Side-chain substitutions in an antibody Fv against a CPCC domain protein

The starting design was an antibody Fv, modelled against a cysteine-rich CPCC domain-containing protein from Bacillales. All structures and binding effects described here came from computation, and none were measured.

Target sequence: MKREKCPCCGFPTIEERGIFDICELCYWEDDGQDDPNANEVWGGPNGNYSLTEARKNFKEHLIMYRDRRNIEK

Starting design: VH: QVQLVQSGAEVKKPGASVKVSCKASGYTFSSYDINWVRQAPGQGLEWIGVIQLIIDKVWLDQKFKDRVTITVDKSTSTAYMELSSLRSEDTAVYYCARRDRSNTGLYYWGQGTLVTVSS VL: EIVLTQSPATLSLSPGERATLSCRASESVQRGFRIKLNWFQQKPGQPPKLLIHAASTLASGVPSRFSGSGSGTDFTLTISSLEPEDFAVYFCQQDIGVSKTFGGGTKVEIK

Computed backbone of the complex, before any changes:
Amino acid sequence: MKREKCPCCGFPTIEERGIFDICELCYWEDDGQDDPNANEVWGGPNGNYSLTEARKNFKEHLIMYRDRRNIEK
Amino acid sequence: QVQLVQSGAEVKKPGASVKVSCKASGYTFSSYDINWVRQAPGQGLEWIGVIQLIIDKVWLDQKFKDRVTITVDKSTSTAYMELSSLRSEDTAVYYCARRDRSNTGLYYWGQGTLVTVSS
Amino acid sequence: EIVLTQSPATLSLSPGERATLSCRASESVQRGFRIKLNWFQQKPGQPPKLLIHAASTLASGVPSRFSGSGSGTDFTLTISSLEPEDFAVYFCQQDIGVSKTFGGGTKVEIK
């Protein structure tokens, strides 16, 4: 089965868009948010992160989160 | 303060439908999903489904897919869960619940609505 | 579907004792470092109260005598020294993907 691209990191890490699949690379949990609504905080599984912020965090330190401690500890 | 206030107890006959309400206050209603969970007397907790309010998308556990309808009225900040074709085993307390802002856990819960199904 | 099995079903302990509650998942509830396993406390006539999320992170307002550990499929809730208000039912809950399931619960009762 062909994997879909994660909207946060752009890599083919999710099975289907919009079913809360967790990207193994950036840890974005795909609630269906995409470019038209990227600046909004949806408050679901990604908490107080918008997709825009998650994308920025990934570009800066390879994960959607503001704090590396959420990754390693 | 975040509050979820549910409608009162209901007594129904088998085959009927029930619609439980959950009125939210203290936060921007459309910014959070609302989950529905039930608990039969003396039993454990059973997840029913969730509505993602921004896009009005509903996901249901397979067990409920044909009998549950989840809706919202954004003008009154109220979520609804309707269960049709009621049976005696649907007797339970029904809860609405919301995630907290900074984690994925269901932190805010309604007080529960007892639905009793009896012939 | 991911099934959560809690043990024991009932744990009879006295105030001041340590409680150790187990939750076992039928498949991993961990994706990389992300662990989607929560713990709830429930007292009669009340809704569940979130105690721990992400296997080990205490929810706001939860006393430090509660702790969670585990990874993959095996998880533990520990109450280091039971207080009278801790005698309740405890549920684990998984949150992988859209579907959420709860364990059958462990009742911690006084004796």

Numbering runs sequentially along each chain. Binder residues are labelled VH or VL, and unlabelled ones belong to the target.

The VH loops lay along the target loop from Trp42 to Asn48, with VH Ile54 and VH Ile55 against Trp42. VH Trp59 and VL Val98 met Phe20. The first VL loop covered Ile22 and Tyr27, and both VL Arg34 and VL Lys36 formed salt bridges with Glu29. Each design was compared with the template, meaning the best design up to that point.

1. The first design put tyrosine in place of VL Arg31, which rested on Ile22, and methionine in place of VL Phe33, which touched Tyr27, Ile63 and Ile71. Grafting these onto the template loosened its predicted grip. No reliable binding position emerged, so neither substitution could be singled out.

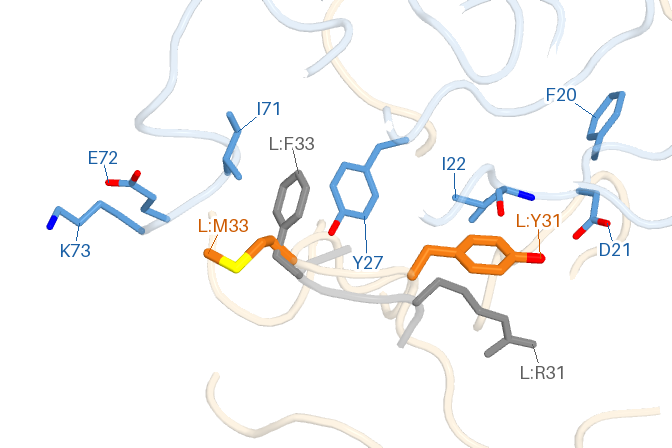
VL Arg31 to tyrosine and VL Phe33 to methionine, overlaid on the template near Ile22, Tyr27 and Ile71, with old side chains gray, new ones orange and target residues blue. In every panel, a dashed line is a polar contact in that particular model; the description keeps to bonds found in a majority of the models.

2. Glutamate went in place of VL Phe33, on that same hydrophobic patch, and alanine in place of VL Asp95, which grazed Glu29. As for this pair, the binder was predicted to bind worse. Its placement was uncertain, though a charge may have suited the patch poorly.

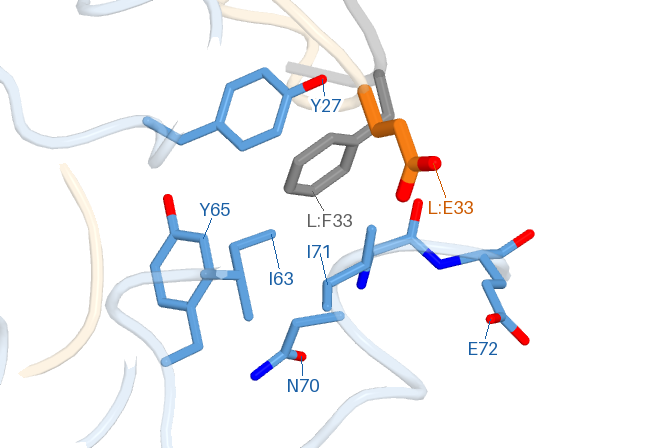
VL Phe33 to glutamate, overlaid on the template near Tyr27, Ile63 and Ile71.

3. Tryptophan was tried alone in place of VL Arg31, the neighbour of Ile22. This substitution within the binding region was computed to disfavor binding. The complex could not be modelled with confidence. A rigid ring may have fitted beside Ile22 less easily than a flexible chain.

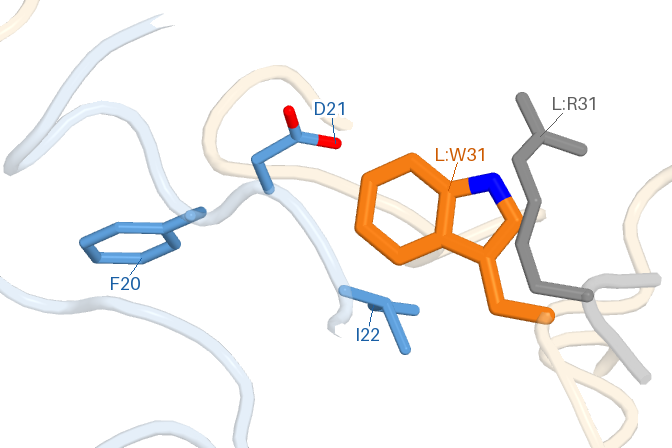
VL Arg31 to tryptophan, overlaid on the template near Phe20, Asp21 and Ile22.

4. Histidine went in place of VH Lys57, which had no lasting target contact, and leucine in place of VL Gly97, which brushed Ile19, Phe20 and Glu29. The predicted affinity trailed that of the template. Crowding at the former glycine was possible, but there was no dependable structure to show it.

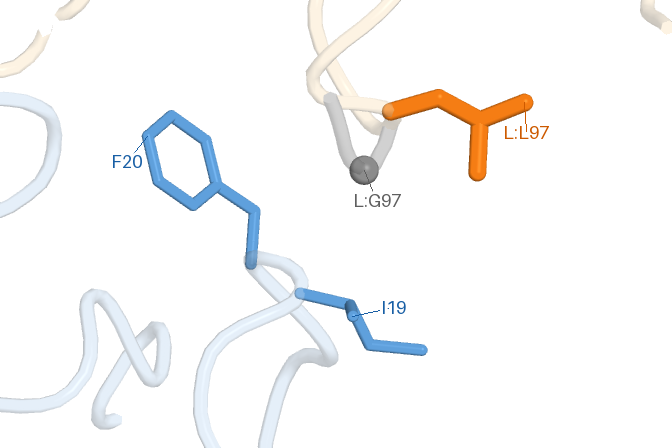
VL Gly97 to leucine, overlaid on the template near Ile19 and Phe20.

5. Methionine in place of VL Phe33, on the Tyr27 patch, was paired with phenylalanine in place of VL Arg34. The arginine lay against Tyr27, bridged to Glu29 and hydrogen-bonded to Tyr65 and the Tyr27 backbone. Introduced into the template, the pair produced a predicted loss in binding. The binding position was unresolved, but phenylalanine could not have supplied those polar bonds.

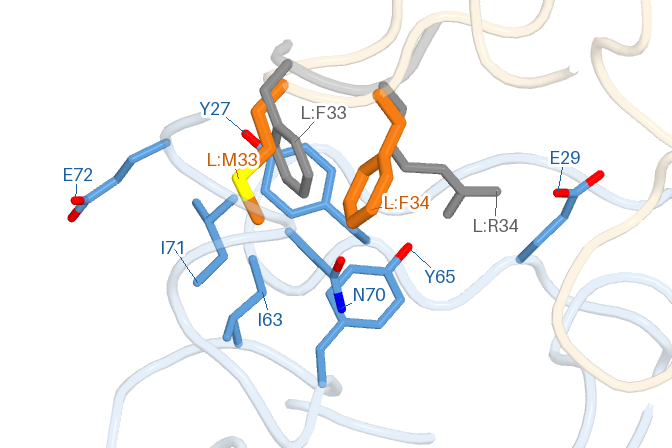
VL Arg34 to phenylalanine and VL Phe33 to methionine, overlaid on the template near Tyr27, Glu29 and Tyr65.

6. Tyrosine went in place of VH Asp33, which only skimmed Gly43 and Gly44, and asparagine in place of VH Ile55, which lay on Trp42. The model said the pair greatly strengthened the interface, and this design became the template. The tyrosine pressed against Phe20, Gly44 and Pro45 and hydrogen-bonded to Asp31, while the asparagine stayed on Trp42. Hydrogen bonds also appeared from VH Trp59 to the Gly18 backbone and from the VL Phe33 backbone to Tyr27. A glycine-rich loop leaves flat surface exposed for a ring, which may have helped, although this design did not separate the substitutions.

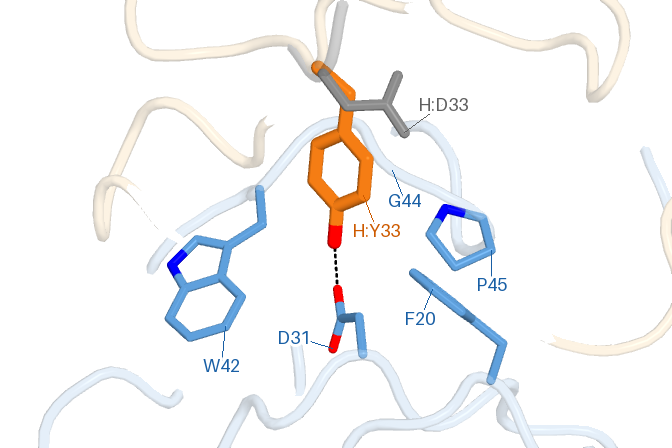
VH Asp33 to tyrosine, with Phe20, Asp31, Trp42, Gly44 and Pro45.

7. Asparagine went in place of VH Tyr33, with its contacts to Phe20, Asp31, Gly44 and Pro45, and phenylalanine in place of VL Gly32, which grazed Tyr27. Grafting these onto the template greatly loosened its predicted grip. No trustworthy arrangement was found. Asparagine was probably too small to cover the same surface, but either change could have contributed.

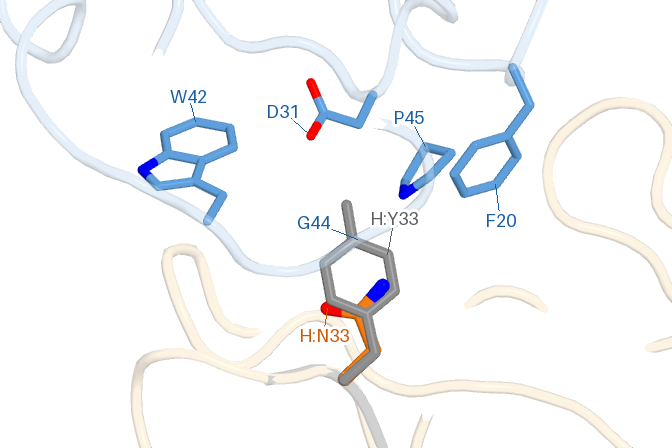
VH Tyr33 to asparagine, overlaid on the template near Phe20, Asp31 and Pro45.

8. Glutamine went in place of VH Arg101, whose backbone bonded to that of Asn48, and arginine in place of VH Thr104, which brushed Pro45. As for these substitutions, the binder was expected to bind about as well as before, and the template was kept. The glutamine touched Asn48 without the backbone bond. The new arginine bridged to Glu72 and bonded to the Lys73 backbone. Gains and losses may have cancelled, or bonds to a mobile chain end may have been worth little.

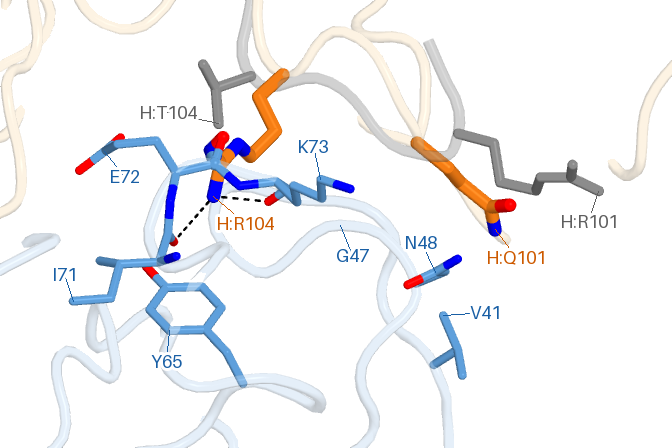
VH Thr104 to arginine and VH Arg101 to glutamine, with Asn48, Glu72 and Lys73.

9. Aspartate returned in place of VH Tyr33, the partner of Asp31 and the Gly44 loop, and lysine went in place of VL Arg31, on Ile22. Together within the binding region, they were predicted to disfavor binding. The lysine kept Ile22, bonded to its backbone and bridged to Asp21. The aspartate made only glancing contacts, while VH Asn55 left Trp42 and VH Trp59 lost its Gly18 bond. Losing the ring and putting an acid near Asp31 probably outweighed the new salt bridge.

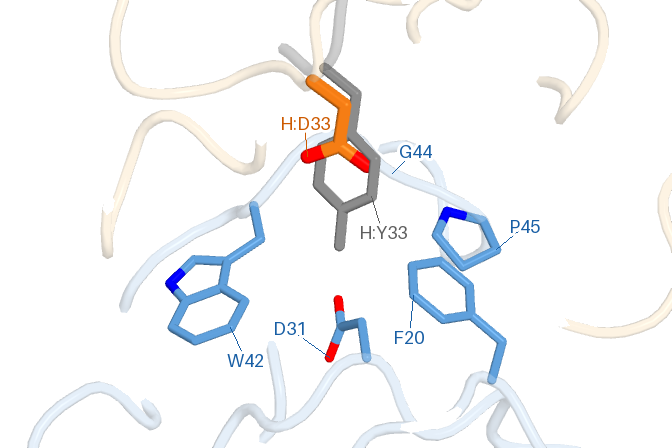
VH Tyr33 to aspartate, with Phe20, Asp31, Gly44 and Pro45.

10. Arginine went in place of VL Phe33, which lay against Tyr27 and Ile71 and bonded to Tyr27 through its backbone. The computed affinity fell far short of the template's. The arginine still touched Tyr27 but lost Ile71 and the bond, although VL Arg34 gained a bond to the Pro45 backbone. As with glutamate earlier, charge seemed ill suited to this patch.

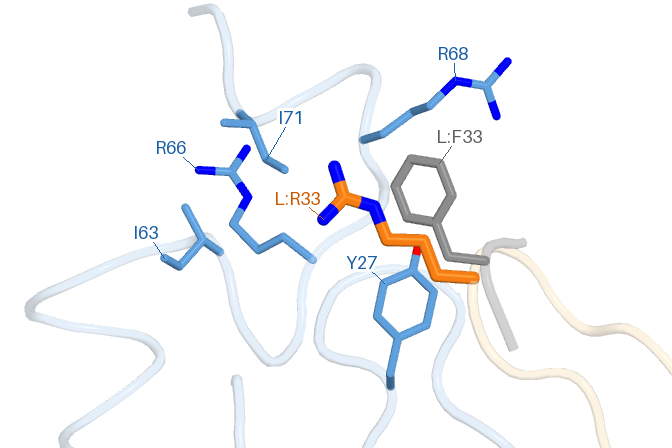
VL Phe33 to arginine, with Tyr27, Arg66, Arg68 and Ile71.

11. Glutamate went in place of VH Tyr107, which had no regular target contact, and phenylalanine in place of VL Gly32, at the edge of Tyr27. Introduced into the template, they produced a modelled loss in binding. The glutamate stayed clear of the target, while the phenylalanine reached Ile22, Glu24 and Tyr27. However, VL Phe33 lost its bond to Tyr27, VL Arg34 no longer lay against that residue, and VH Trp59 lost its Gly18 bond. The added ring may have displaced its neighbours.

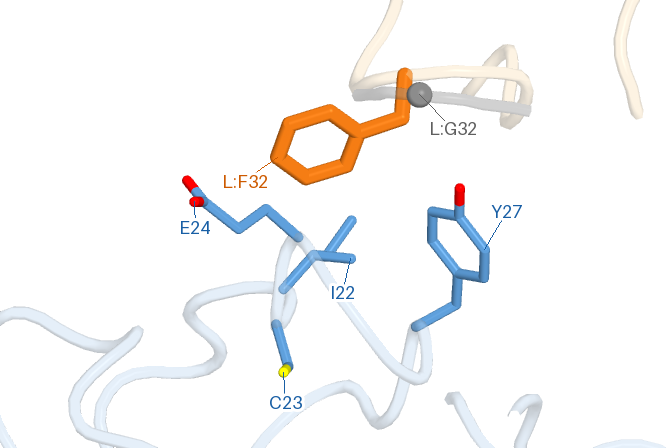
VL Gly32 to phenylalanine, with Ile22, Glu24 and Tyr27.

12. Tyrosine went in place of VH Ile54, which touched Glu40 and Trp42. The model said this strengthened the interface, and the design became the template. The tyrosine kept both partners. VH Tyr33 now also met Trp42, VH Trp59 reached Asp31 and VH Arg99 reached Gly47, while VH Asn55 left Trp42. A broad ring probably matched the tryptophan better than a branched side chain.

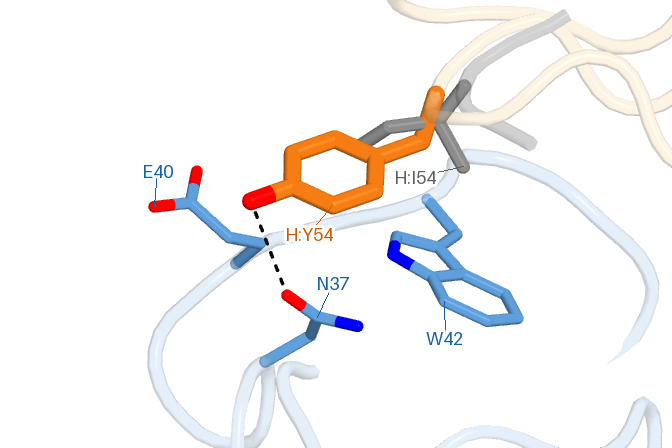
VH Ile54 to tyrosine, with Asn37, Glu40 and Trp42.

13. Glycine went in place of VH Asp56, which had no persistent target contact, and proline in place of VL Phe33, on Tyr27 and Ile71. Grafting these onto the template improved its predicted grip, and both were carried forward. Proline kept the two hydrophobic contacts without the backbone bond, and glycine did not engage the target. VH Ser31 bonded to the Gly43 backbone and VH Tyr32 to the Trp42 backbone, while VH Tyr33 let go of Phe20 and Gly43, and VH Trp59 of Asp31. Proline may have stiffened its loop, or glycine eased a turn, but their effects were not separated.

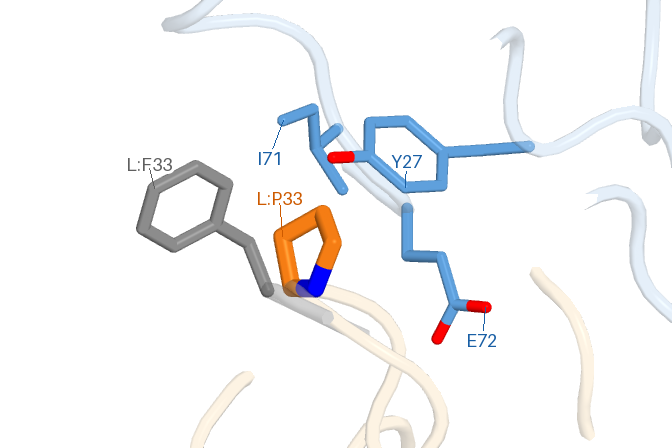
VL Phe33 to proline, with Tyr27, Ile71 and Glu72.

14. Glutamine went in place of VH Tyr33, which now bonded to Asp31 and touched Trp42, Gly44 and Pro45. As for this substitution, the binder was predicted to bind far worse. The glutamine met only Phe20, and the bonds from VH Ser31 and VH Tyr32 disappeared, despite new contacts elsewhere. This single change suggested that the tyrosine helped seat its whole loop.

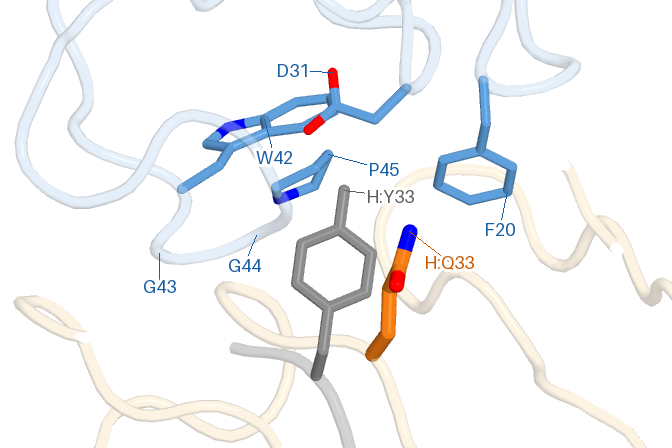
VH Tyr33 to glutamine, with Phe20, Asp31, Trp42 and Pro45.

15. Arginine was tried in place of VH Tyr33, between Asp31 and the Trp42 loop. Within the binding region, it was computed to disfavor binding strongly. No convincing complex emerged. Arginine could in principle pair with Asp31, but charge was apparently no substitute for the ring.

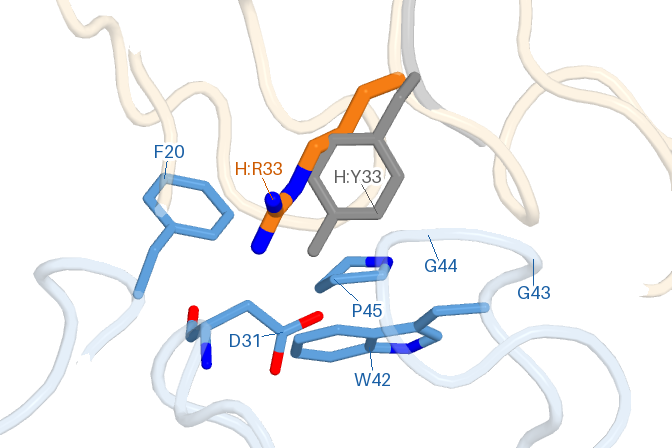
VH Tyr33 to arginine, overlaid on the template near Asp31, Trp42 and Pro45.

16. Glutamine went in place of VL Gly32, which skimmed Tyr27, and phenylalanine in place of VL Val98, which now rested on Ile19. The predicted affinity trailed the template's by a wide margin. The glutamine only brushed Ile22 and Tyr27, and the phenylalanine lay on Phe20 instead of Ile19. VH Ser31 lost Gly43 and VH Tyr33 lost Pro45, suggesting that added bulk had shifted the Fv.

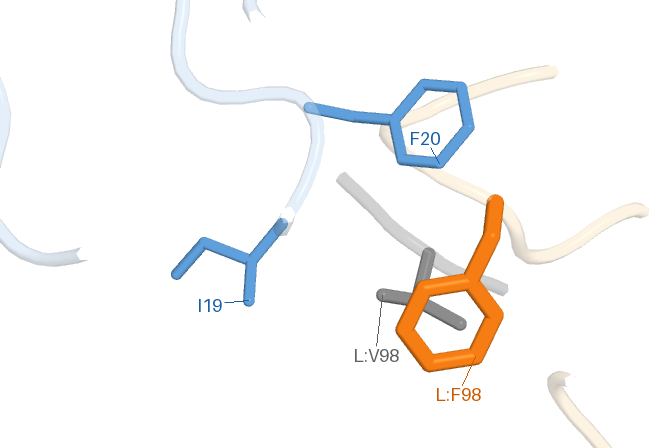
VL Val98 to phenylalanine, with Ile19 and Phe20.

Design 13 was the best overall, with a confidently modelled interface and far better predicted binding than the start. It carried VH Tyr33, VH Tyr54, VH Asn55, VH Gly56 and VL Pro33.

Final design: VH: QVQLVQSGAEVKKPGASVKVSCKASGYTFSSYYINWVRQAPGQGLEWIGVIQLYNGKVWLDQKFKDRVTITVDKSTSTAYMELSSLRSEDTAVYYCARRDRSNTGLYYWGQGTLVTVSS VL: EIVLTQSPATLSLSPGERATLSCRASESVQRGPRIKLNWFQQKPGQPPKLLIHAASTLASGVPSRFSGSGSGTDFTLTISSLEPEDFAVYFCQQDIGVSKTFGGGTKVEIK

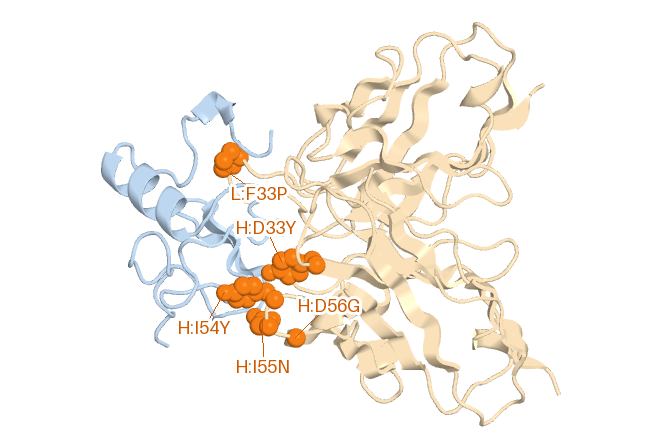
The whole final complex, with the target pale blue, the binder pale orange and side chains that differ from the start as orange spheres.

The predictions favored aromatic residues around Trp42. The clearest case was VH Tyr33, with its ring on Trp42, Gly44 and Pro45 and a hydrogen bond to Asp31. VH Tyr54 covered Glu40 and Trp42 and, in the final model, bonded to Asn37. On the other side, the favored design kept a nonpolar residue at VL 33 against Tyr27 and Ile71, and the positive VL Arg34 and VL Lys36 against Glu29.

The predictions argued against asparagine, aspartate, glutamine or arginine at VH 33, charge at VL 33 and large rings at VL 31. Designs that enlarged VL Gly32, VL Gly97 or VL Val98 or replaced VL Arg34 also fared worse, though always alongside a second substitution, so those warnings were less certain.